Scientist: The target is a MoaF-related domain-containing protein from Bacillus, possibly a single domain of it: MQTFIGRKVKVSYENGLVFQVNYLSETKLRWEALEGPKKGQAGEETITSMEVRPGIYFLNWVEEDGLTISQILNLHEMKLNTFMTFDQGEGRQSLFETAIVEDLSAK

The starting binder is this antibody Fv, numbered sequentially along each chain: VH: QVQLVQSGAEVKKPGASVKVSCKAFGYTFTTYNIHWVRQAPGQGLEWVGWIYPRDGYTRYAQKFQGRVTMTRDTSISTAYMELSRLRSDDTAVYYCARDLFSKYLGGLQYWGQGTMVTVSS VL: DIQMTQSPSSVSASVGDRVTIACQASQSIGDWLNWYQQRPGKAPQLLIYKASLLGSGVPSRFSGSGSGTDFTLTINSLQPEDFATYYCQQVLEAPLTFGGGTKLEIK

In silico complex, binder last:
Amino acid sequence: MQTFIGRKVKVSYENGLVFQVNYLSETKLRWEALEGPKKGQAGEETITSMEVRPGIYFLNWVEEDGLTISQILNLHEMKLNTFMTFDQGEGRQSLFETAIVEDLSAK
Amino acid sequence: QVQLVQSGAEVKKPGASVKVSCKAFGYTFTTYNIHWVRQAPGQGLEWVGWIYPRDGYTRYAQKFQGRVTMTRDTSISTAYMELSRLRSDDTAVYYCARDLFSKYLGGLQYWGQGTMVTVSS
Amino acid sequence: DIQMTQSPSSVSASVGDRVTIACQASQSIGDWLNWYQQRPGKAPQLLIYKASLLGSGVPSRFSGSGSGTDFTLTINSLQPEDFATYYCQQVLEAPLTFGGGTKLEIK
């Protein structure tokens, strides 16, 4: 049974965005935008994480601009579901995005 | 309030360079990309590129690659665009604009007032 | 590069009219499409992002729709301040290209 911690993954959203993500610990990840308007941009997030079941993880954080992120990482199906909320003056809004995950740390 | 204030108008000869500044107020400068967009007189909008102020990483439209350099000084919350080997068809108003969100959504919500750059012999 | 084609290039209308403006991408961009309004002598202003979400402070008479390659901006019950030039922009893939613009003029 493998955990998400220590993995490096490629996250390909249906909307066309692609990220590389390093899960550094229970509380930290690094990301790099591989495709999209912010290609080449990188950053780090402090997250909260929870194992829902072996191989299925619930990841959450709030970004500096107030964007909130909740994700289900499913390592059995190699899928990521991302729910995000934001408020730019028109009330709190939400978006839901689905991605395919590819483990880059394996050969 | 979020505000972007640009440097004043420039008149240049062909072959020269111009450097336009964009000073940011009212938010954490390193959090959002700064985009540069130009508009020739009577024409539409043209995306030049963006810079991510936290690490200085840039993306440029291919037509400007090799002639444009975007930089920033985080100590004074200021972004810069330098365009070299100017041609008459570089005559335009150059805008800086802040991105809407850090990485998931794009949108140019806050714009500077624009800087007219005139290239004439 | 993704090309953005707007139609019509100009339109004449009266206060109170309903106007639609079209934008077509050369390839699918999902819903990564923004709309801007530009009044003469002014910087552009964000109207719509993510194809259909209203920008901050934008009146509800503006609406956006579409996904993939075909998008529409609708302005219901035109007001005097709506006579301006409108631009679409794709924000999926750099260069983040704009459409050629649609000038909305008073009849």

Where does it sit?

Colleague: Across several target strands and their loops. In VH CDR-H3, F101 and Y104 cover a hydrophobic patch that includes target L67, M84 and F86, while D99 and K103 form salt bridges with target K38 and E63, respectively. CDR-H1 and CDR-H2 meet target K38 to Q41, E64 and D65. VL reaches target N15 to L17, F86 and E97. These structures and all the outcomes come from computed predictions of the interface, with no experiment behind them.

Scientist: By your best estimate, does VL L92->T strengthen, weaken or preserve binding?

Colleague: It weakens predicted binding greatly. In CDR-L3, L92 rests against target G16. With threonine there is no reliable pose, so the new contacts are unknown. A shorter, more polar side chain may cover the exposed glycine backbone less well. The starting design remains the baseline, meaning the best design so far.

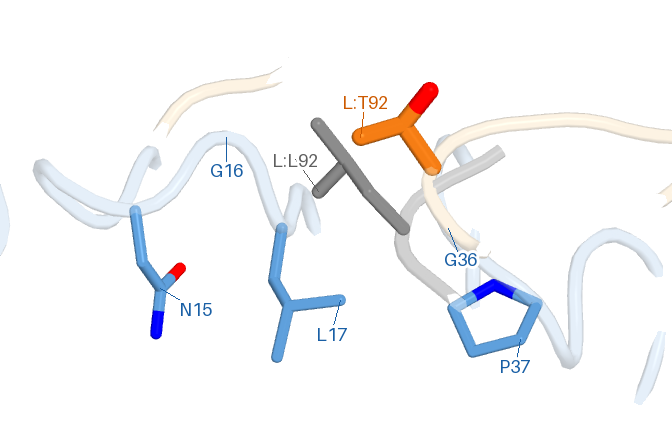
VL L92->T, with the old side chain in gray, the new one in orange, and target N15, G16, L17, G36 and P37 in blue. These views use one predicted model apiece and draw its polar contacts as dashes; the text follows the consensus of the predictions, so the two can differ.

Scientist: Would VL L92->K make a stronger or a weaker candidate?

Colleague: Far weaker, the prediction suggests. Again, the leucine contact with target G16 gives way to a complex too uncertain to interpret. Lysine has length but adds charge, so both mutations may reflect a preference for a nonpolar side chain here. Leucine stays.

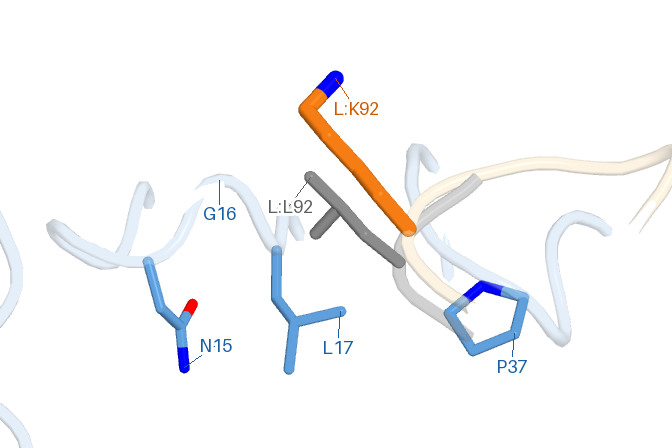
VL L92->K with target N15, G16, L17 and P37.

Scientist: Tighter or looser binding after VH Y52->V?

Colleague: Neither, really, as modelled. Tyrosine and valine at this CDR-H2 position both lie against target Q41, which suggests the ring is dispensable. Elsewhere, VL S56 loses its hydrogen bond to the backbone of target Q88 at no evident cost. The baseline is unchanged.

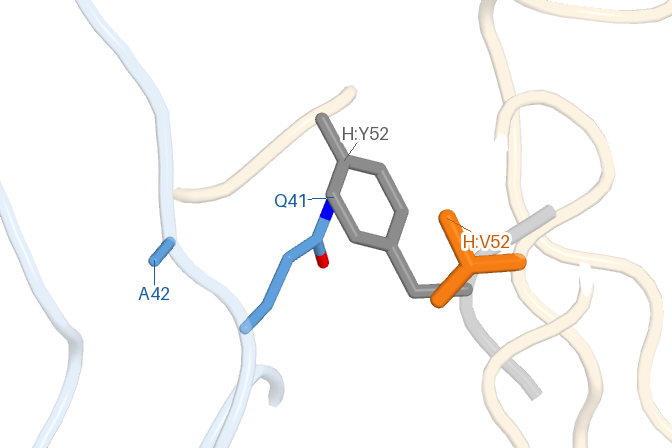
VH Y52->V with target Q41 and A42.

Scientist: Does VH Y52->V together with VL Y49->K give better affinity than the baseline has?

Colleague: No, poorer predicted affinity. VH V52 still meets target Q41. The VL framework residue Y49 lies against target F86, whereas lysine hydrogen-bonds to target Q88 and Q93. VL D31 also comes near the like-charged target E97, and hydrogen bonds vanish from VH N33 to target Q41 and from the VH F101 and S102 backbones to target K38. Since the valine alone is neutral, the lysine is the likelier cause, perhaps because polar contacts cannot replace aromatic packing. Neither mutation is kept.

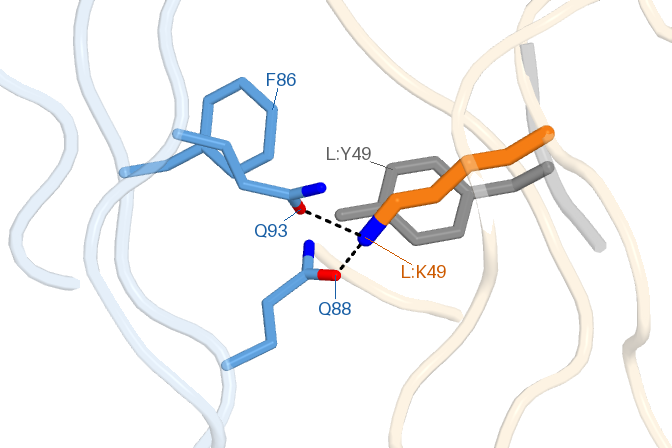
VL Y49->K with target F86, Q88 and Q93.

Scientist: How does VL G30->Y fare against the baseline?

Colleague: It fares better in the prediction. Glycine in CDR-L1 has no lasting contact with the target, while tyrosine lies over target N15 and G16, plausibly extending the buried surface. VH R59 also no longer sits close to the like-charged target K39, although VH K103 and Y104 lose contact with target F19 and I69, respectively. This variant becomes the baseline.

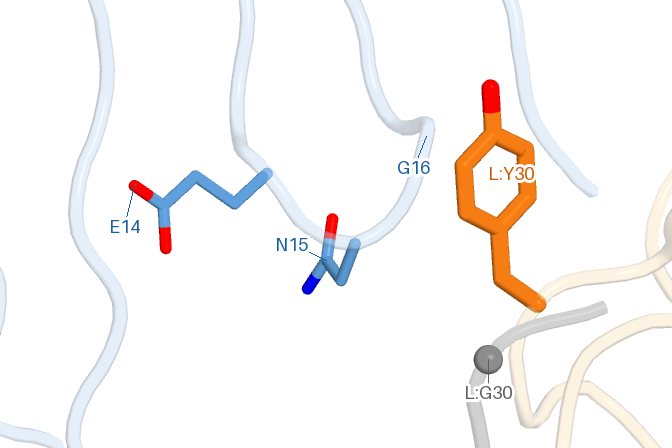
VL G30->Y with target E14, N15 and G16.

Scientist: Does VH Y104->F undermine what that baseline does well?

Colleague: No, it is predicted to keep pace. Phenylalanine retains the tyrosine's contacts with target L17, F19 and M84 and adds target Y13, so the ring seems to matter more than the hydroxyl. Its CDR-H3 neighbors gain some packing, while VH T31 and S102 lose hydrogen bonds to target E64 and D65, respectively. Tyrosine stays.

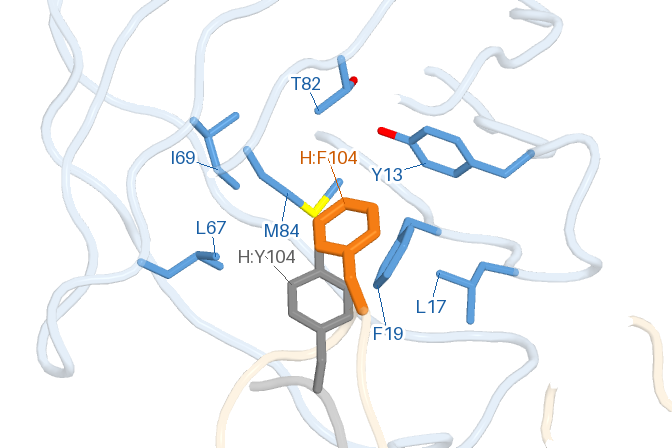
VH Y104->F among target residues including Y13, L17, F19 and M84.

Scientist: Does a step combining VH N33->D and VH Y52->N strengthen, weaken or preserve binding?

Colleague: It strengthens it, by this computed estimate. In CDR-H1, N33 only grazes target K38 and Q41, whereas aspartate forms a salt bridge with the lysine and a hydrogen bond with the glutamine. VH Y52 has no persistent contact in this baseline, but asparagine sits against target Q41 and hydrogen-bonds to it. VH T31 loses its hydrogen bond to target E64. Short polar side chains appear to suit this polar stretch, though the step cannot show which mutation matters more. Both join the baseline.

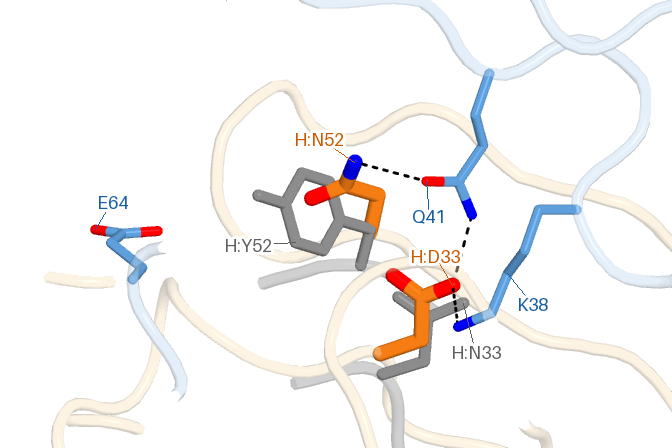
VH N33->D and VH Y52->N with target K38, Q41 and E64.

Scientist: Would VH T31->R be a stronger or a weaker candidate?

Colleague: Weaker, going by the prediction. Threonine in CDR-H1 touches target E64. Arginine does too, and adds a hydrogen bond to that residue's backbone. VH Y104 and VL Y49 gain contacts, while VH S102 stops packing against target D65. These changes do not readily explain the decline. Threonine stays.

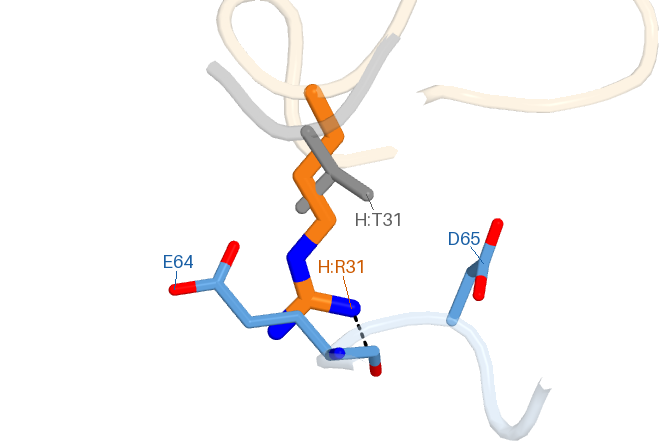
VH T31->R with target E64 and D65.

Scientist: Tighter or looser after VL L96->Y?

Colleague: Looser, as computed. Leucine in CDR-L3 sits against target P37, and tyrosine keeps that contact while hydrogen-bonding to the proline's backbone. The larger, more polar side chain may fit less comfortably, but the contacts reveal no clear penalty. The baseline keeps leucine.

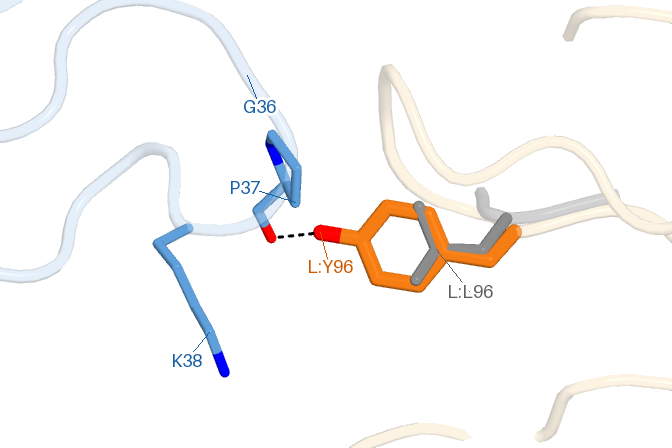
VL L96->Y with target G36, P37 and K38.

Scientist: Does VH T31->K give better affinity than the baseline has?

Colleague: No, much poorer predicted affinity. Lysine keeps threonine's contact with target E64 and adds a salt bridge, but VH R54 loses its own bridge to that glutamate. VH Y32 and F101 also lose contact with target D65 and Q88, respectively, though VH S102 gains a hydrogen bond to target E63. A long, positive side chain may unsettle an area that VH R54 already serves. That would fit arginine too, although only lysine displaces the bridge. The mutation is dropped.

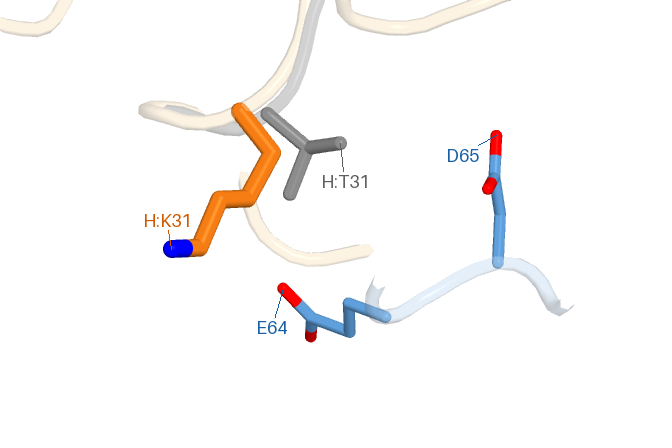
VH T31->K with target E64 and D65.

Scientist: How does VH T31->H combined with VL L92->T fare?

Colleague: Far worse than the baseline, by prediction. Histidine touches target E64 as threonine does. VL L92 lightly brushes target G16, G36 and P37, and its replacement reaches only G36 and P37. That small difference hardly explains so large a drop. The VL mutation is the likelier cause, given its effect alone on the starting design, but histidine's share is unknown. Neither is kept.

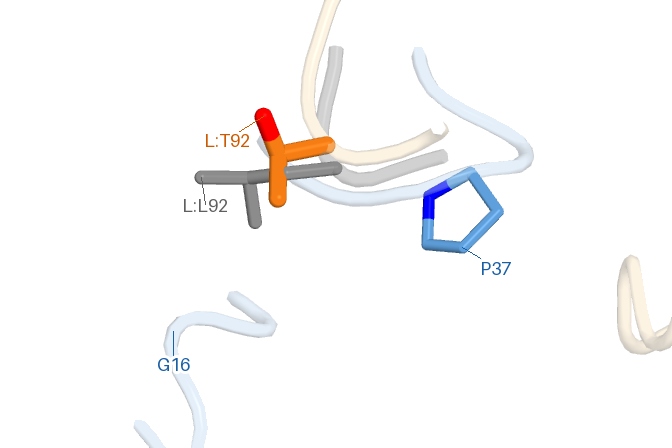
VL L92->T with target G16 and P37.

Scientist: On the current baseline, does VH Y104->F undermine anything?

Colleague: No, its modelled binding keeps pace. Here tyrosine contacts target M84, while phenylalanine has no consistent partner. VL Y49 and the VL L54 backbone gain hydrogen bonds to target Q88, which may compensate. Tyrosine is retained.

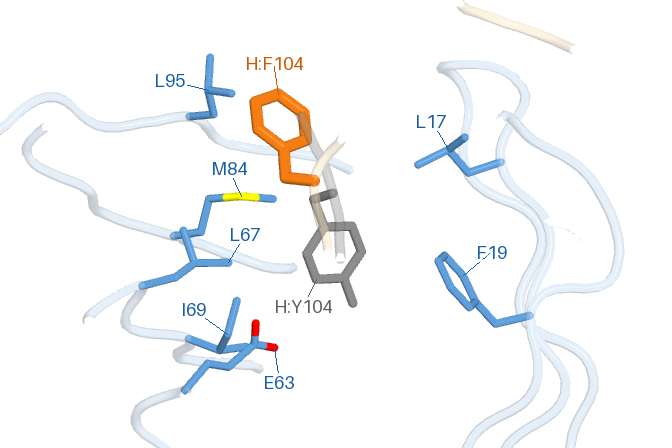
VH Y104->F among target residues including L17, F19, L67 and M84.

Scientist: What is your estimate for VH T31->I: does it strengthen, weaken or preserve binding?

Colleague: It is expected to preserve it. Isoleucine keeps the contact with target E64 and extends to target D65. Like threonine, it is uncharged and branches near the backbone, which may be why it is tolerated where arginine and lysine are not. The baseline stands.

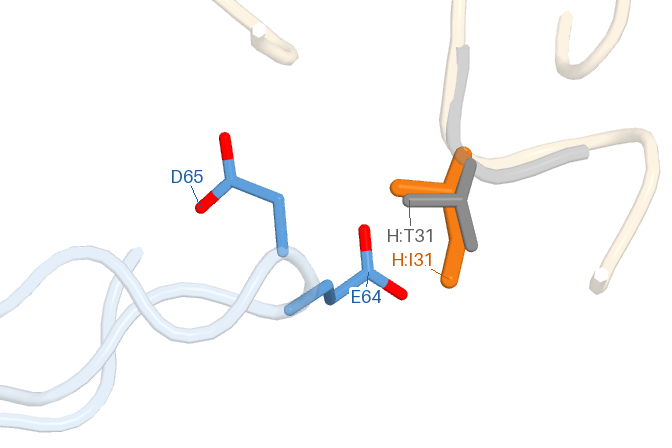
VH T31->I with target E64 and D65.

Scientist: Would VH Y57->L make a stronger or a weaker candidate?

Colleague: Stronger, the prediction suggests. Tyrosine in CDR-H2 lies against target G40, while leucine meets both G40 and Q41. The smaller, branched side chain may settle more closely onto that strand. Leucine enters the baseline.

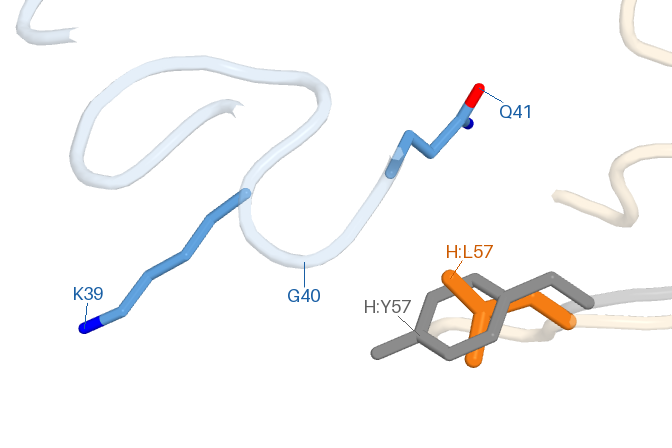
VH Y57->L with target K39, G40 and Q41.

Scientist: Tighter or looser after VH L57->Y with VH L100->T?

Colleague: Looser, as modelled. The restored tyrosine touches target G40 but gives up Q41, and threonine in CDR-H3 meets target Q88 as leucine does. Packing shifts elsewhere: VH Y104 gains target I69, for example, while VL L96 loses target P37. Reversing a favorable mutation probably contributes, but the threonine's own effect is not isolated. Neither is kept.

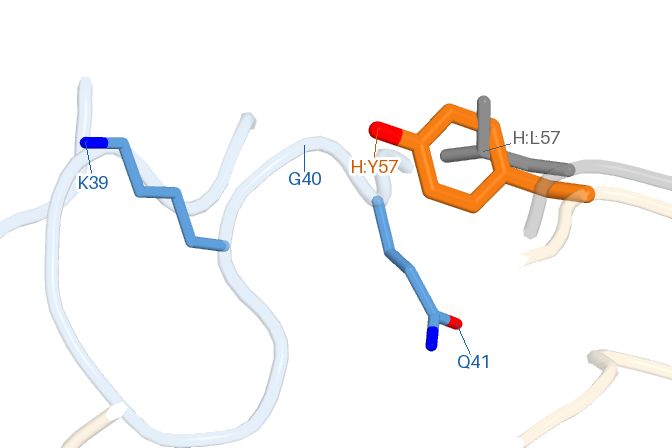
VH L57->Y with target K39, G40 and Q41.

Scientist: Which design comes out best overall?

Colleague: The one carrying VL G30->Y with VH N33->D, Y52->N and Y57->L. It ranks far above the start, with a confidently predicted interface: VH: QVQLVQSGAEVKKPGASVKVSCKAFGYTFTTYDIHWVRQAPGQGLEWVGWINPRDGLTRYAQKFQGRVTMTRDTSISTAYMELSRLRSDDTAVYYCARDLFSKYLGGLQYWGQGTMVTVSS VL: DIQMTQSPSSVSASVGDRVTIACQASQSIYDWLNWYQQRPGKAPQLLIYKASLLGSGVPSRFSGSGSGTDFTLTINSLQPEDFATYYCQQVLEAPLTFGGGTKLEIK

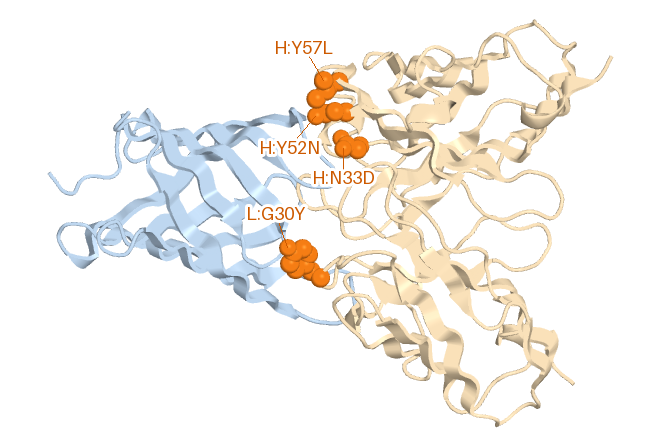
The whole final complex, with the target in pale blue, the binder in pale orange and the side chains that differ from the start as orange spheres.

Scientist: So what does this target want from a binder?

Colleague: The predictions favor aromatic cover for target L67, M84 and F86, supplied by VH F101, VL Y49 and either tyrosine or phenylalanine at VH 104. Around that patch, the best design matches charges: VH D33 and D99 with target K38, VH K103 with target E63, VH R54 with target E64, and VL K50 with target E97. Near target Q41, the short polar pair VH D33 and N52 is favored, along with leucine at VH 57. Target N15 and G16 suit a tyrosine at VL 30.

The predictions also favor keeping leucine at VL 92 and 96, and an uncharged threonine or isoleucine at VH 31. They argue against threonine or lysine at VL 92, tyrosine at VL 96, lysine at VL 49, and long positive side chains at VH 31, even where the mutation offers a new hydrogen bond or salt bridge.